The binder covers a patch of short strands and neighboring loops on a small target, a Hypervirulence associated protein TUDOR domain-containing protein from Hyphomicrobiales. The patch mixes hydrophobic side chains with charges of both signs, and the binder is an antibody Fv.

Target: MSHKFKIGQHVRQLGISYAGNKSTVDGLFEVIRLTPDDRSGEPTYRIKSASGERAVREGELTPA

Starting design: VH: QVQLVQSGAEVKKPGASVKVSCKASGYTFTEYLIHWVRQAPGQGLEWMGYIDAEYAITEYNQKFKDRVTMTRDTSTSTVYMELSSLRSEDTAVYYCARMDEYRGIEYYWGQGTLVTVSS VL: DVVMTQSPLSLPVTLGQPASISCRSSQSLLNIFGNNYLHWFQQRPGQSPRRLIYKGSNRDSGVPDRFSGSGSGTDFTLKISRVEAEDVGVYYCSQTYNGTITFGGGTKVEIK

Structure prediction before any mutation:
């Protein structure tokens, strides 16, 4: 499966986990690794902010 | 100590393929990307792509995307780069390299593999 | 695509004199954490490339302090404060900001 985003790319995470309350100022993240597709075949990533790293699905991301 | 040891020089005819190996030692093979960079005689460095040694995920320079395939074998800690449909302009030294895109940790380069494409 | 432009392409220098090499990128290499993903490599005749400077200004281990890097964003400079005979070779800048790697065209340093 082809990943839409590249390592080093700045992205924003969409969705409800940001209704709240992450301490990241603009919700900006950097893609730090491309990871295998999930069980539904959707590309996944590791992303990094000032507060830490997390795993995300491609559909949760938009270009910053 | 980290080492990347590449296969020996090759001479090929136009239209053939070449597969260059890069055996890694001295570190945990699956923790890093391995990049391939080539250099034509008298010319600059040209990035070809990388492979993630754990997941075999690759990203290729668009220039080579239709002709390059990178693979790895975790049991031998070896990465391979195959370039097909060779042309005379593919004559170059091919390097594998372990690069850390996020840290200042030291880069390691293989010794290079000369591939000569001649009729 | 990030385009990396080096100048000059050829740099004849007198032993013991300073040398300066410029590198420009078509887009900012400064990430959200304040790191410039710009690196400098040296390639001596017949050898594999060797990284000298990483993230704009940090010297790699074992690199003499006569080498220094400066700049940020799109404009970067490599300086050699006092050129020695062993500094002959081709110098490349590169970017690693977007998961792909682009090299500058190279600057050939030679003794005149």
């Amino acid at each position: 499966m082809s990943h839409k985003f590249k390592i080093g790319q700045h992205v924003r995470q969409l969705g409800i986990s940001y209704a709240g309350n992450k301490s990241t100022v603009d919700g900006l993240f950097e893609v730090i690794r491309l990871t295998p597709d999930d069980r539904s075949g959707e590309p996944t990533y590791r992303i990094k902010s000032a507060s830490g790293e997390r795993a995300v699905r491609e559909g949760e991301l938009t270009p910053a | 100590q980290v080492q990347l040891v590449q296969s020996g020089a090759e001479v090929k005819k136009p239209g053939a393929s070449v597969k260059v190996s890069c055996k890694a030692s001295g570190y945990t093979f699956t923790e890093y990307l391995i990049h391939w960079v080539r250099q034509a005689p008298g010319q600059g460095l040209e990035w070809m792509g990388y492979i993630d040694a754990e997941y075999a995920i690759t990203e290729y320079n668009q220039k080579f995307k239709d002709r390059v395939t990178m693979t790895r074998d975790t049991s031998t800690s070896t990465v391979y780069m195959e370039l097909s449909s060779l042309r005379s302009e593919d004559t170059a030294v091919y390097y594998c390299a372990r690069m850390d895109e996020y840290r200042g940790i030291e880069y390691y380069w293989g010794q290079g593999t000369l591939v000569t494409v001649s009729s | 695509d990030v385009v990396m432009t080096q100048s000059p392409l050829s740099l004849p220098v007198t032993l013991g004199q300073p040398a300066s090499i410029s590198c420009r990128s078509s887009q900012s290499l400064l990430n959200i954490f304040g790191n410039n993903y710009l690196h400098w490599f040296q390639q001596r005749p017949g050898q594999s490339p060797r990284r000298l400077i990483y993230k704009g200004s940090n010297r790699d281990s074992g690199v003499p302090d006569r080498f220094s890097g400066s700049g940020s964003g799109t404009d970067f400079t490599l300086k050699i404060s006092r050129v020695e005979a062993e500094d002959v070779g081709v110098y490349y800048c590169s970017q690693t900001y977007n998961g792909t790697i682009t090299f500058g065209g190279g600057t050939k340093v030679e003794i005149k």

All structures and binding outcomes here are computed, and none has been measured. Residues labeled VH or VL belong to the binder and are numbered sequentially along each chain. Each variant builds on the current lead, initially the starting design.

## VH 102 and the VL loops

Is it bad news to mutate VH tyrosine 102 to histidine, along with VL isoleucine 32 to leucine, tyrosine 97 to aspartate and glycine 99 to asparagine? Yes, predicted binding is far worse.

In the lead, VH Tyr102 lies against target Ile7, Glu30 and Ile32, while VL Tyr97 and Gly99 hydrogen-bond to target His10 and the Ile7 backbone, respectively. Disturbing so much at once may be the problem, but the variant has no reliable pose to inspect.

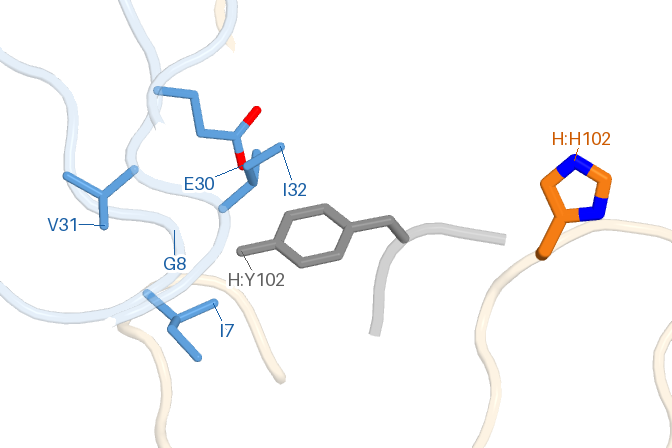
VH tyrosine 102 to histidine, overlaid on the lead's pose near target Ile7, Glu30 and Ile32, with the old side chain gray, the new one orange and the target blue. Dashes in these pictures mark polar contacts in a single prediction; the text counts only contacts that most of the models share.

## Trying tryptophans

Take VH threonine 30 to valine and tyrosine 55 to tryptophan, plus VL phenylalanine 33 to tryptophan and tyrosine 97 to aspartate: a stronger binder or a weaker one? Much weaker, by prediction.

The lead's VH Tyr55 rests on target Arg33, Thr35 and Pro36, and VL Phe33 on Glu30, Lys48 and Ser49. Bulkier rings may not fit, though the uncertain pose leaves the loss of VL Tyr97 just as suspect.

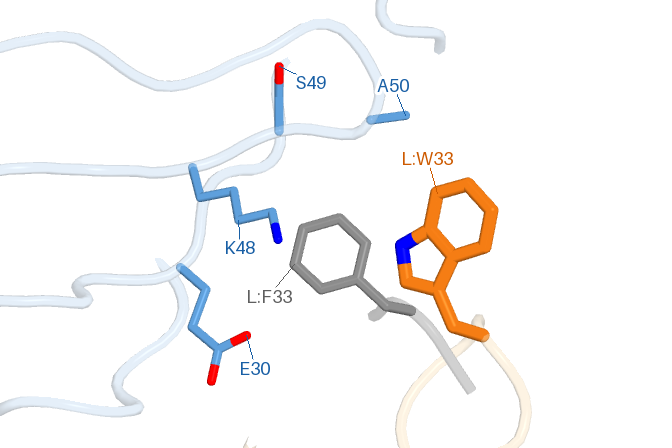
VL phenylalanine 33 to tryptophan, overlaid near target Glu30, Lys48 and Ser49.

## Polar side chains for tyrosines

Would VH tyrosine 50 to glutamate, tyrosine 55 to arginine and tyrosine 102 to glutamine, with VL isoleucine 32 to leucine, make a stronger or weaker candidate? Far weaker, the prediction suggests.

No convincing complex emerges. Flexible polar chains probably substitute poorly for packed rings, including VH Tyr50 against target Ile7, and the new arginine could repel target Arg33.

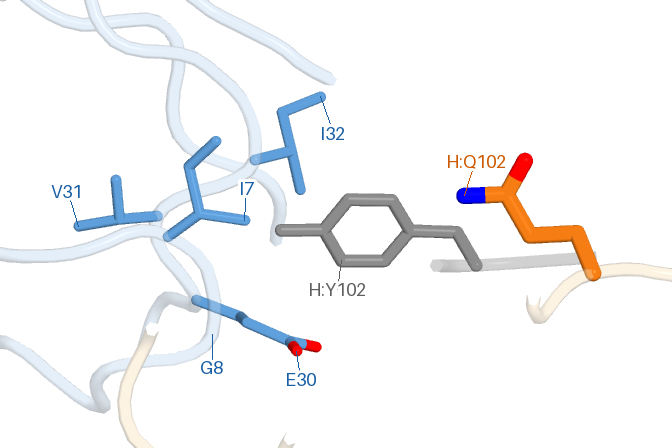
VH tyrosine 102 to glutamine, overlaid near target Ile7, Glu30 and Ile32.

## Trimming VH side chains

Are VH leucine 33 to alanine, glutamate 54 to aspartate and tyrosine 102 to phenylalanine, with VL asparagine 98 to leucine, likely to harm binding? Yes, they are predicted to be very harmful.

VH Leu33 and VL Asn98 only graze the target in the lead, but VH Glu54 forms a salt bridge with target Arg33. A shorter acid might struggle to reach, and VH 102 loses its hydroxyl. Without a trustworthy pose, these remain guesses.

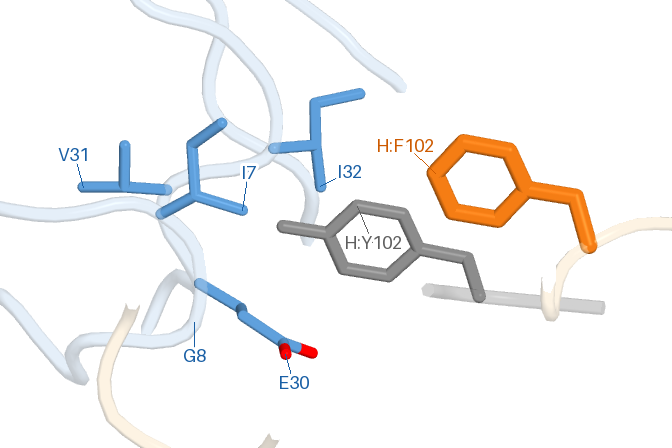
VH tyrosine 102 to phenylalanine, overlaid near target Ile7, Glu30 and Ile32.

## A charge on each chain

Is VH tyrosine 107 to glutamate with VL tyrosine 37 to lysine an upgrade or a downgrade? A predicted upgrade, and this variant becomes the current lead.

VL Tyr37 only brushes target Glu30, whereas lysine forms a salt bridge with it. That charge pairing is the likeliest explanation. VH 107 makes no lasting contact before or after, though it could contribute indirectly. Both mutations carry forward.

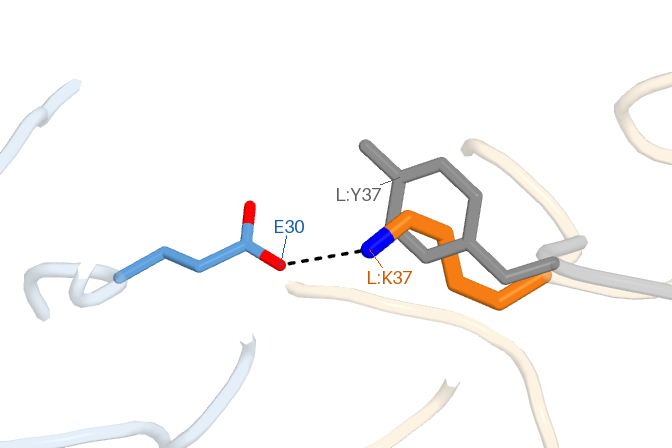
VL tyrosine 37 to lysine beside target Glu30.

## Reworking CDR-H3

Is it bad news to change VH tyrosine 50 to glutamate, tyrosine 102 to glycine and arginine 103 to leucine, plus VL leucine 30 to phenylalanine? Yes, modeled binding falls sharply.

In the current lead, VH Tyr102 both packs against the target and hydrogen-bonds to its Glu30, and glycine's missing side chain can do neither. Removing VH Arg103 from beside target Arg33 should ease repulsion, but also sacrifices packing. The pose is too uncertain to separate these effects.

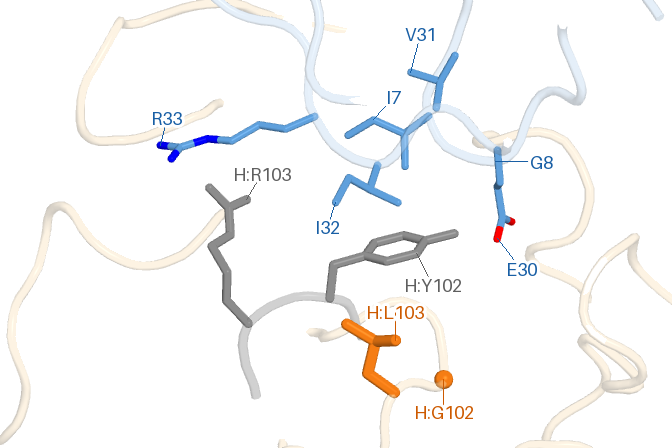
VH arginine 103 to leucine and tyrosine 102 to glycine, overlaid near target Ile7, Glu30, Ile32 and Arg33.

## Adjusting CDR-L3

Which better describes VL tyrosine 97 to phenylalanine with threonine 100 to aspartate, stronger or weaker? Neither: predicted binding is about the same, so the lead stands.

Phenylalanine still sits against target His10 but gives up the hydrogen bond. Aspartate turns a glancing contact with target Lys6 into a salt bridge, and VL Asn98 settles against target Gln9. The gains and loss may simply cancel.

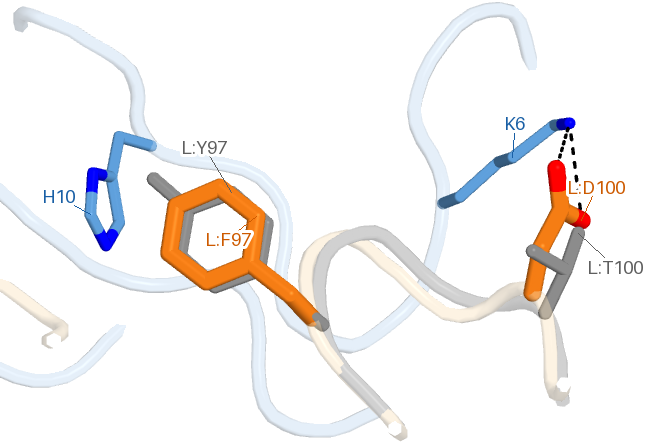
VL tyrosine 97 to phenylalanine and threonine 100 to aspartate, with target His10 and Lys6.

## Rearranging charges

Would VH aspartate 52 to glutamate, glutamate 54 to lysine and tyrosine 102 to phenylalanine, with VL asparagine 31 to aspartate, give a stronger or weaker candidate? A far weaker one, as modeled.

The lead's VH Asp52 and Glu54 both pair with target Arg33, and VL Asn31 hydrogen-bonds to target Glu30. The variant would put positive beside positive and negative beside negative, while removing the VH Tyr102 hydroxyl. Repulsion is plausible, although no dependable pose confirms it.

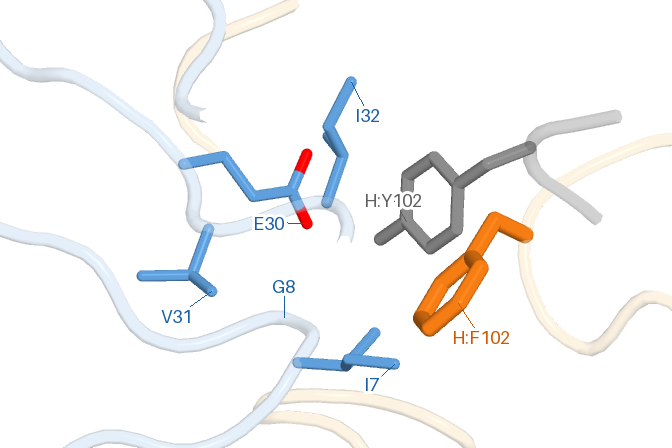
VH tyrosine 102 to phenylalanine, overlaid near target Ile7, Glu30 and Ile32.

## Substitutions across three loops

Are VH tyrosine 55 to phenylalanine, isoleucine 57 to leucine and arginine 103 to glutamine, with VL glycine 99 to serine, likely to be harmful? Yes, predicted binding is weaker.

Most contacts survive. Phenylalanine keeps the tyrosine's partners, leucine holds target Leu34, Thr35 and Pro36 while adding His3, and serine keeps the backbone hydrogen bond and packs against target Ile7. Glutamine, however, loses touch with target Arg33. That packing may be worth its charge penalty, but the contacts do not settle the cause.

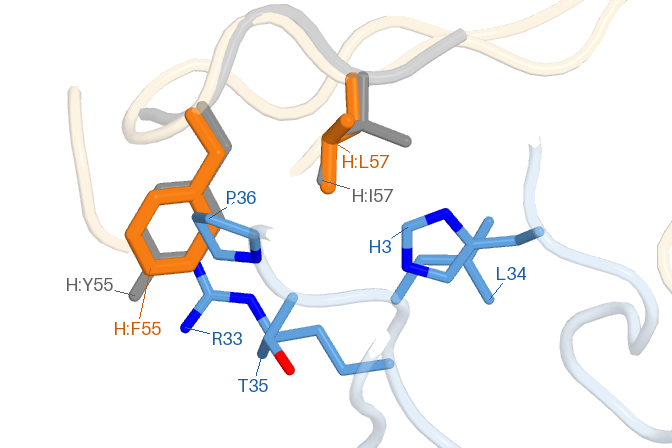
VH isoleucine 57 to leucine and tyrosine 55 to phenylalanine, with target His3 and Arg33 through Pro36.

## A proline and an arginine

Is VH isoleucine 57 to proline with VL glycine 99 to arginine an upgrade or a downgrade? A steep predicted downgrade.

Proline could distort the loop that rests on target Leu34 through Pro36. Arginine brings bulk and positive charge near target Lys6, where glycine makes a close backbone contact with Ile7. Either might explain why the complex cannot be placed reliably.

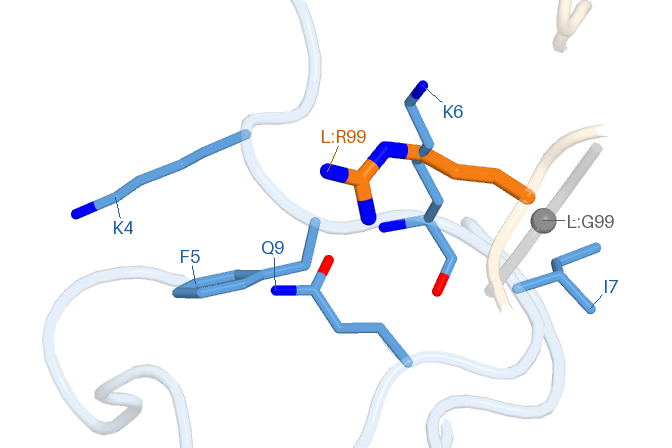
VL glycine 99 to arginine, overlaid near target Lys6, Ile7 and Gln9.

## Around the loops

Is it bad news to mutate VH alanine 53 to proline, alanine 56 to glycine and isoleucine 105 to proline, plus VL asparagine 35 to isoleucine? Neither good nor bad: predicted binding is about level, and the lead stays.

None of these positions steadily touches the target before or after, which probably explains why even prolines are tolerated.

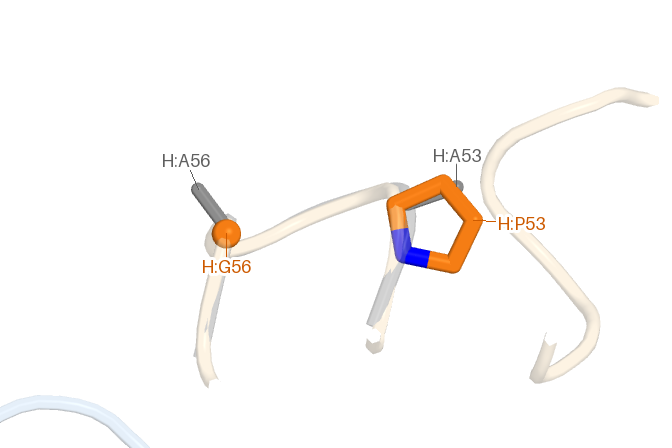
VH alanine 53 to proline and alanine 56 to glycine, with no target residue close enough to draw.

## Moving an aromatic ring

Do VH tyrosine 55 to isoleucine and arginine 103 to tyrosine make a stronger binder or a weaker one? A much weaker one, according to the prediction.

Isoleucine touches target Leu34 and Pro36 but drops Arg33 and Thr35, while the new tyrosine leaves Arg33 to hydrogen-bond with target Glu53. VH Ile57 loses target Thr35 and Pro36, and VH Glu59 loses Leu34. New contacts, including backbone hydrogen bonds from VH Thr30 and Glu31 to Arg33, apparently cannot make up for the disrupted packing.

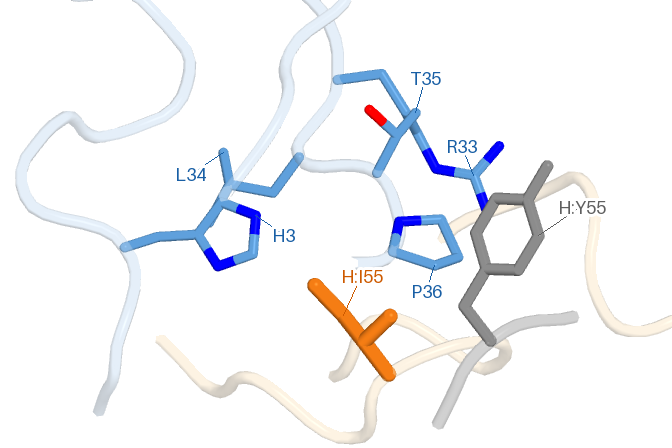
VH tyrosine 55 to isoleucine, with target His3 and Arg33 through Pro36.

## CDR-L1 and VH 55

Would VH tyrosine 55 to glutamate, with VL leucine 30 to serine, isoleucine 32 to valine and phenylalanine 33 to tyrosine, be a stronger or weaker candidate? Far weaker in predicted binding.

Glutamate might complement target Arg33, but it lacks a ring's broad face. Valine offers less surface to target His10, Leu28 and Phe29 than VL Ile32 does, and VL 33 gains a hydroxyl to accommodate. With no credible pose, the cause stays open.

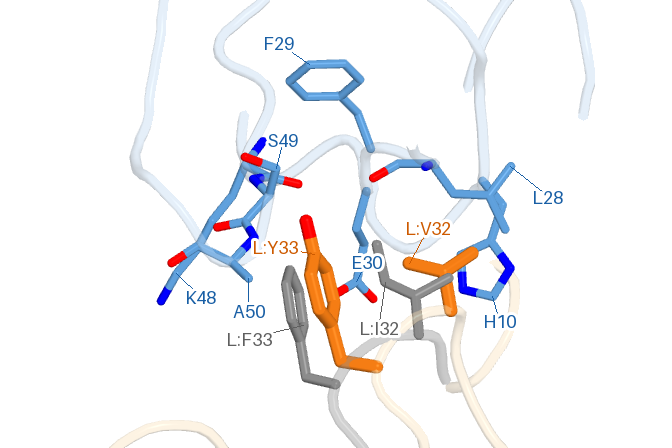
VL phenylalanine 33 to tyrosine and isoleucine 32 to valine, overlaid near target His10, Leu28, Phe29, Glu30 and Lys48.

## Within CDR-H2

Is VH glutamate 54 to alanine with isoleucine 57 to leucine likely to be harmful? Yes, computed binding is weaker.

Alanine reduces the salt bridge with target Arg33 to a faint touch. Leucine again adds target His3, while VH Glu59 slips off target Leu34. The missing salt bridge is the natural suspect, but leucine also appears in an earlier weakened variant and may share the blame.

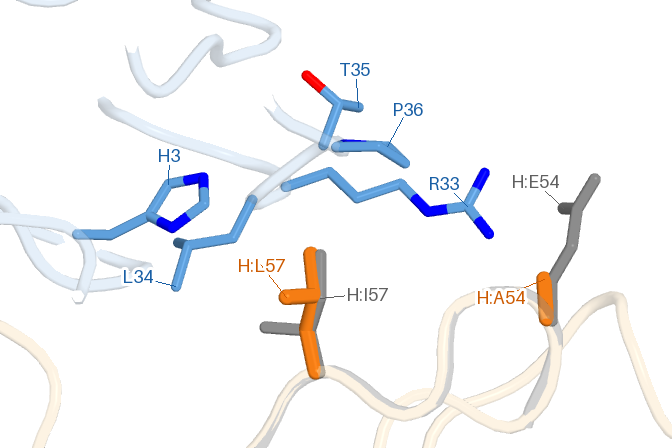
VH isoleucine 57 to leucine and glutamate 54 to alanine, with target His3 and Arg33 through Pro36.

## CDR-L3 with VH changes

Are VH tyrosine 50 to asparagine and glycine 104 to serine, with VL tyrosine 97 to phenylalanine and threonine 100 to aspartate, an upgrade or a downgrade? A predicted upgrade, and all four join the lead.

The VL pair again trades the hydrogen bond to target His10 for a salt bridge with Lys6. Since that pair is neutral alone, the VH mutations seem to matter, although neither new residue steadily contacts the target. As VH 50 lets go of target Ile7, VH Glu59 moves against it and VH Ile57 reaches His3. Perhaps the smaller asparagine lets its neighbors settle closer.

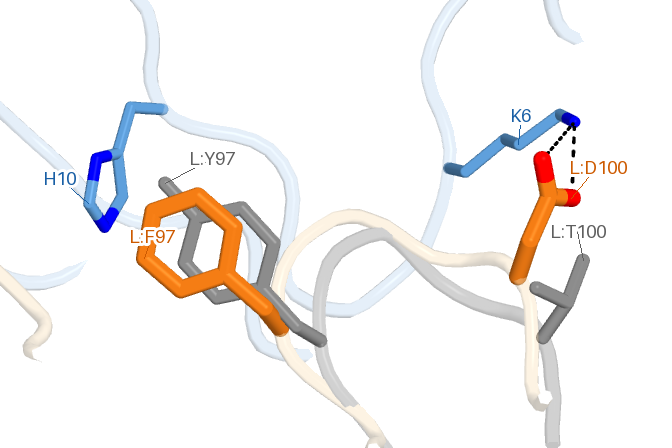
VL tyrosine 97 to phenylalanine and threonine 100 to aspartate, with target His10 and Lys6.

## What the target wants

This last variant is the best overall, with a confidently modeled interface and predicted binding far better than the start. It carries VH Asn50, Ser104 and Glu107, and VL Lys37, Phe97 and Asp100.

Final design: VH: QVQLVQSGAEVKKPGASVKVSCKASGYTFTEYLIHWVRQAPGQGLEWMGNIDAEYAITEYNQKFKDRVTMTRDTSTSTVYMELSSLRSEDTAVYYCARMDEYRSIEEYWGQGTLVTVSS VL: DVVMTQSPLSLPVTLGQPASISCRSSQSLLNIFGNNKLHWFQQRPGQSPRRLIYKGSNRDSGVPDRFSGSGSGTDFTLKISRVEAEDVGVYYCSQTFNGDITFGGGTKVEIK

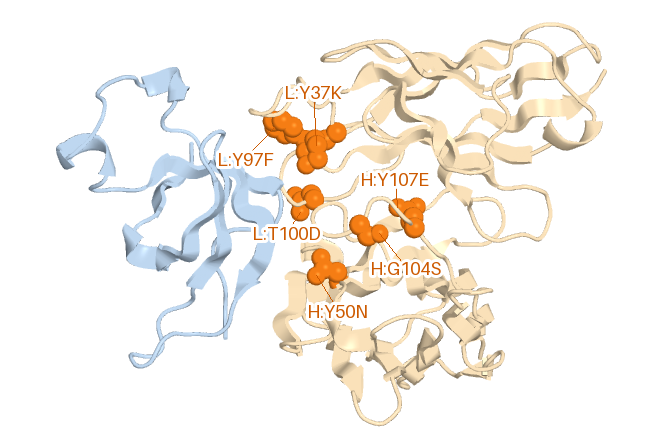
The final complex, with the target pale blue, the binder pale orange and side chains that differ from the start as orange spheres.

The predictions favor matching the target's charges: acids at VH 52 and 54 for Arg33, and lysine at VL 37 for Glu30, which also takes hydrogen bonds from VL Asn31 and VH Tyr102. Aspartate at VL 100 pairs with target Lys6, though it has no demonstrated benefit alone.

For packing, they favor tyrosines at VH 55 and 102, isoleucines at VH 57 and VL 32, and rings at VL 33 and 97. VL Gly99 and VH Glu59 hold the target's Ile7 backbone, while VH 50 can do without its ring.

They disfavor stripping packed rings wholesale, placing new like charges near target Arg33 or Glu30, and combining proline at VH 57 with a bulky residue at VL 99. Every variant replacing VH Tyr102, Tyr55 or even the like-charged Arg103 is predicted to bind worse. Those mutations always come with others, so keeping these residues is a sensible precaution rather than a proven requirement.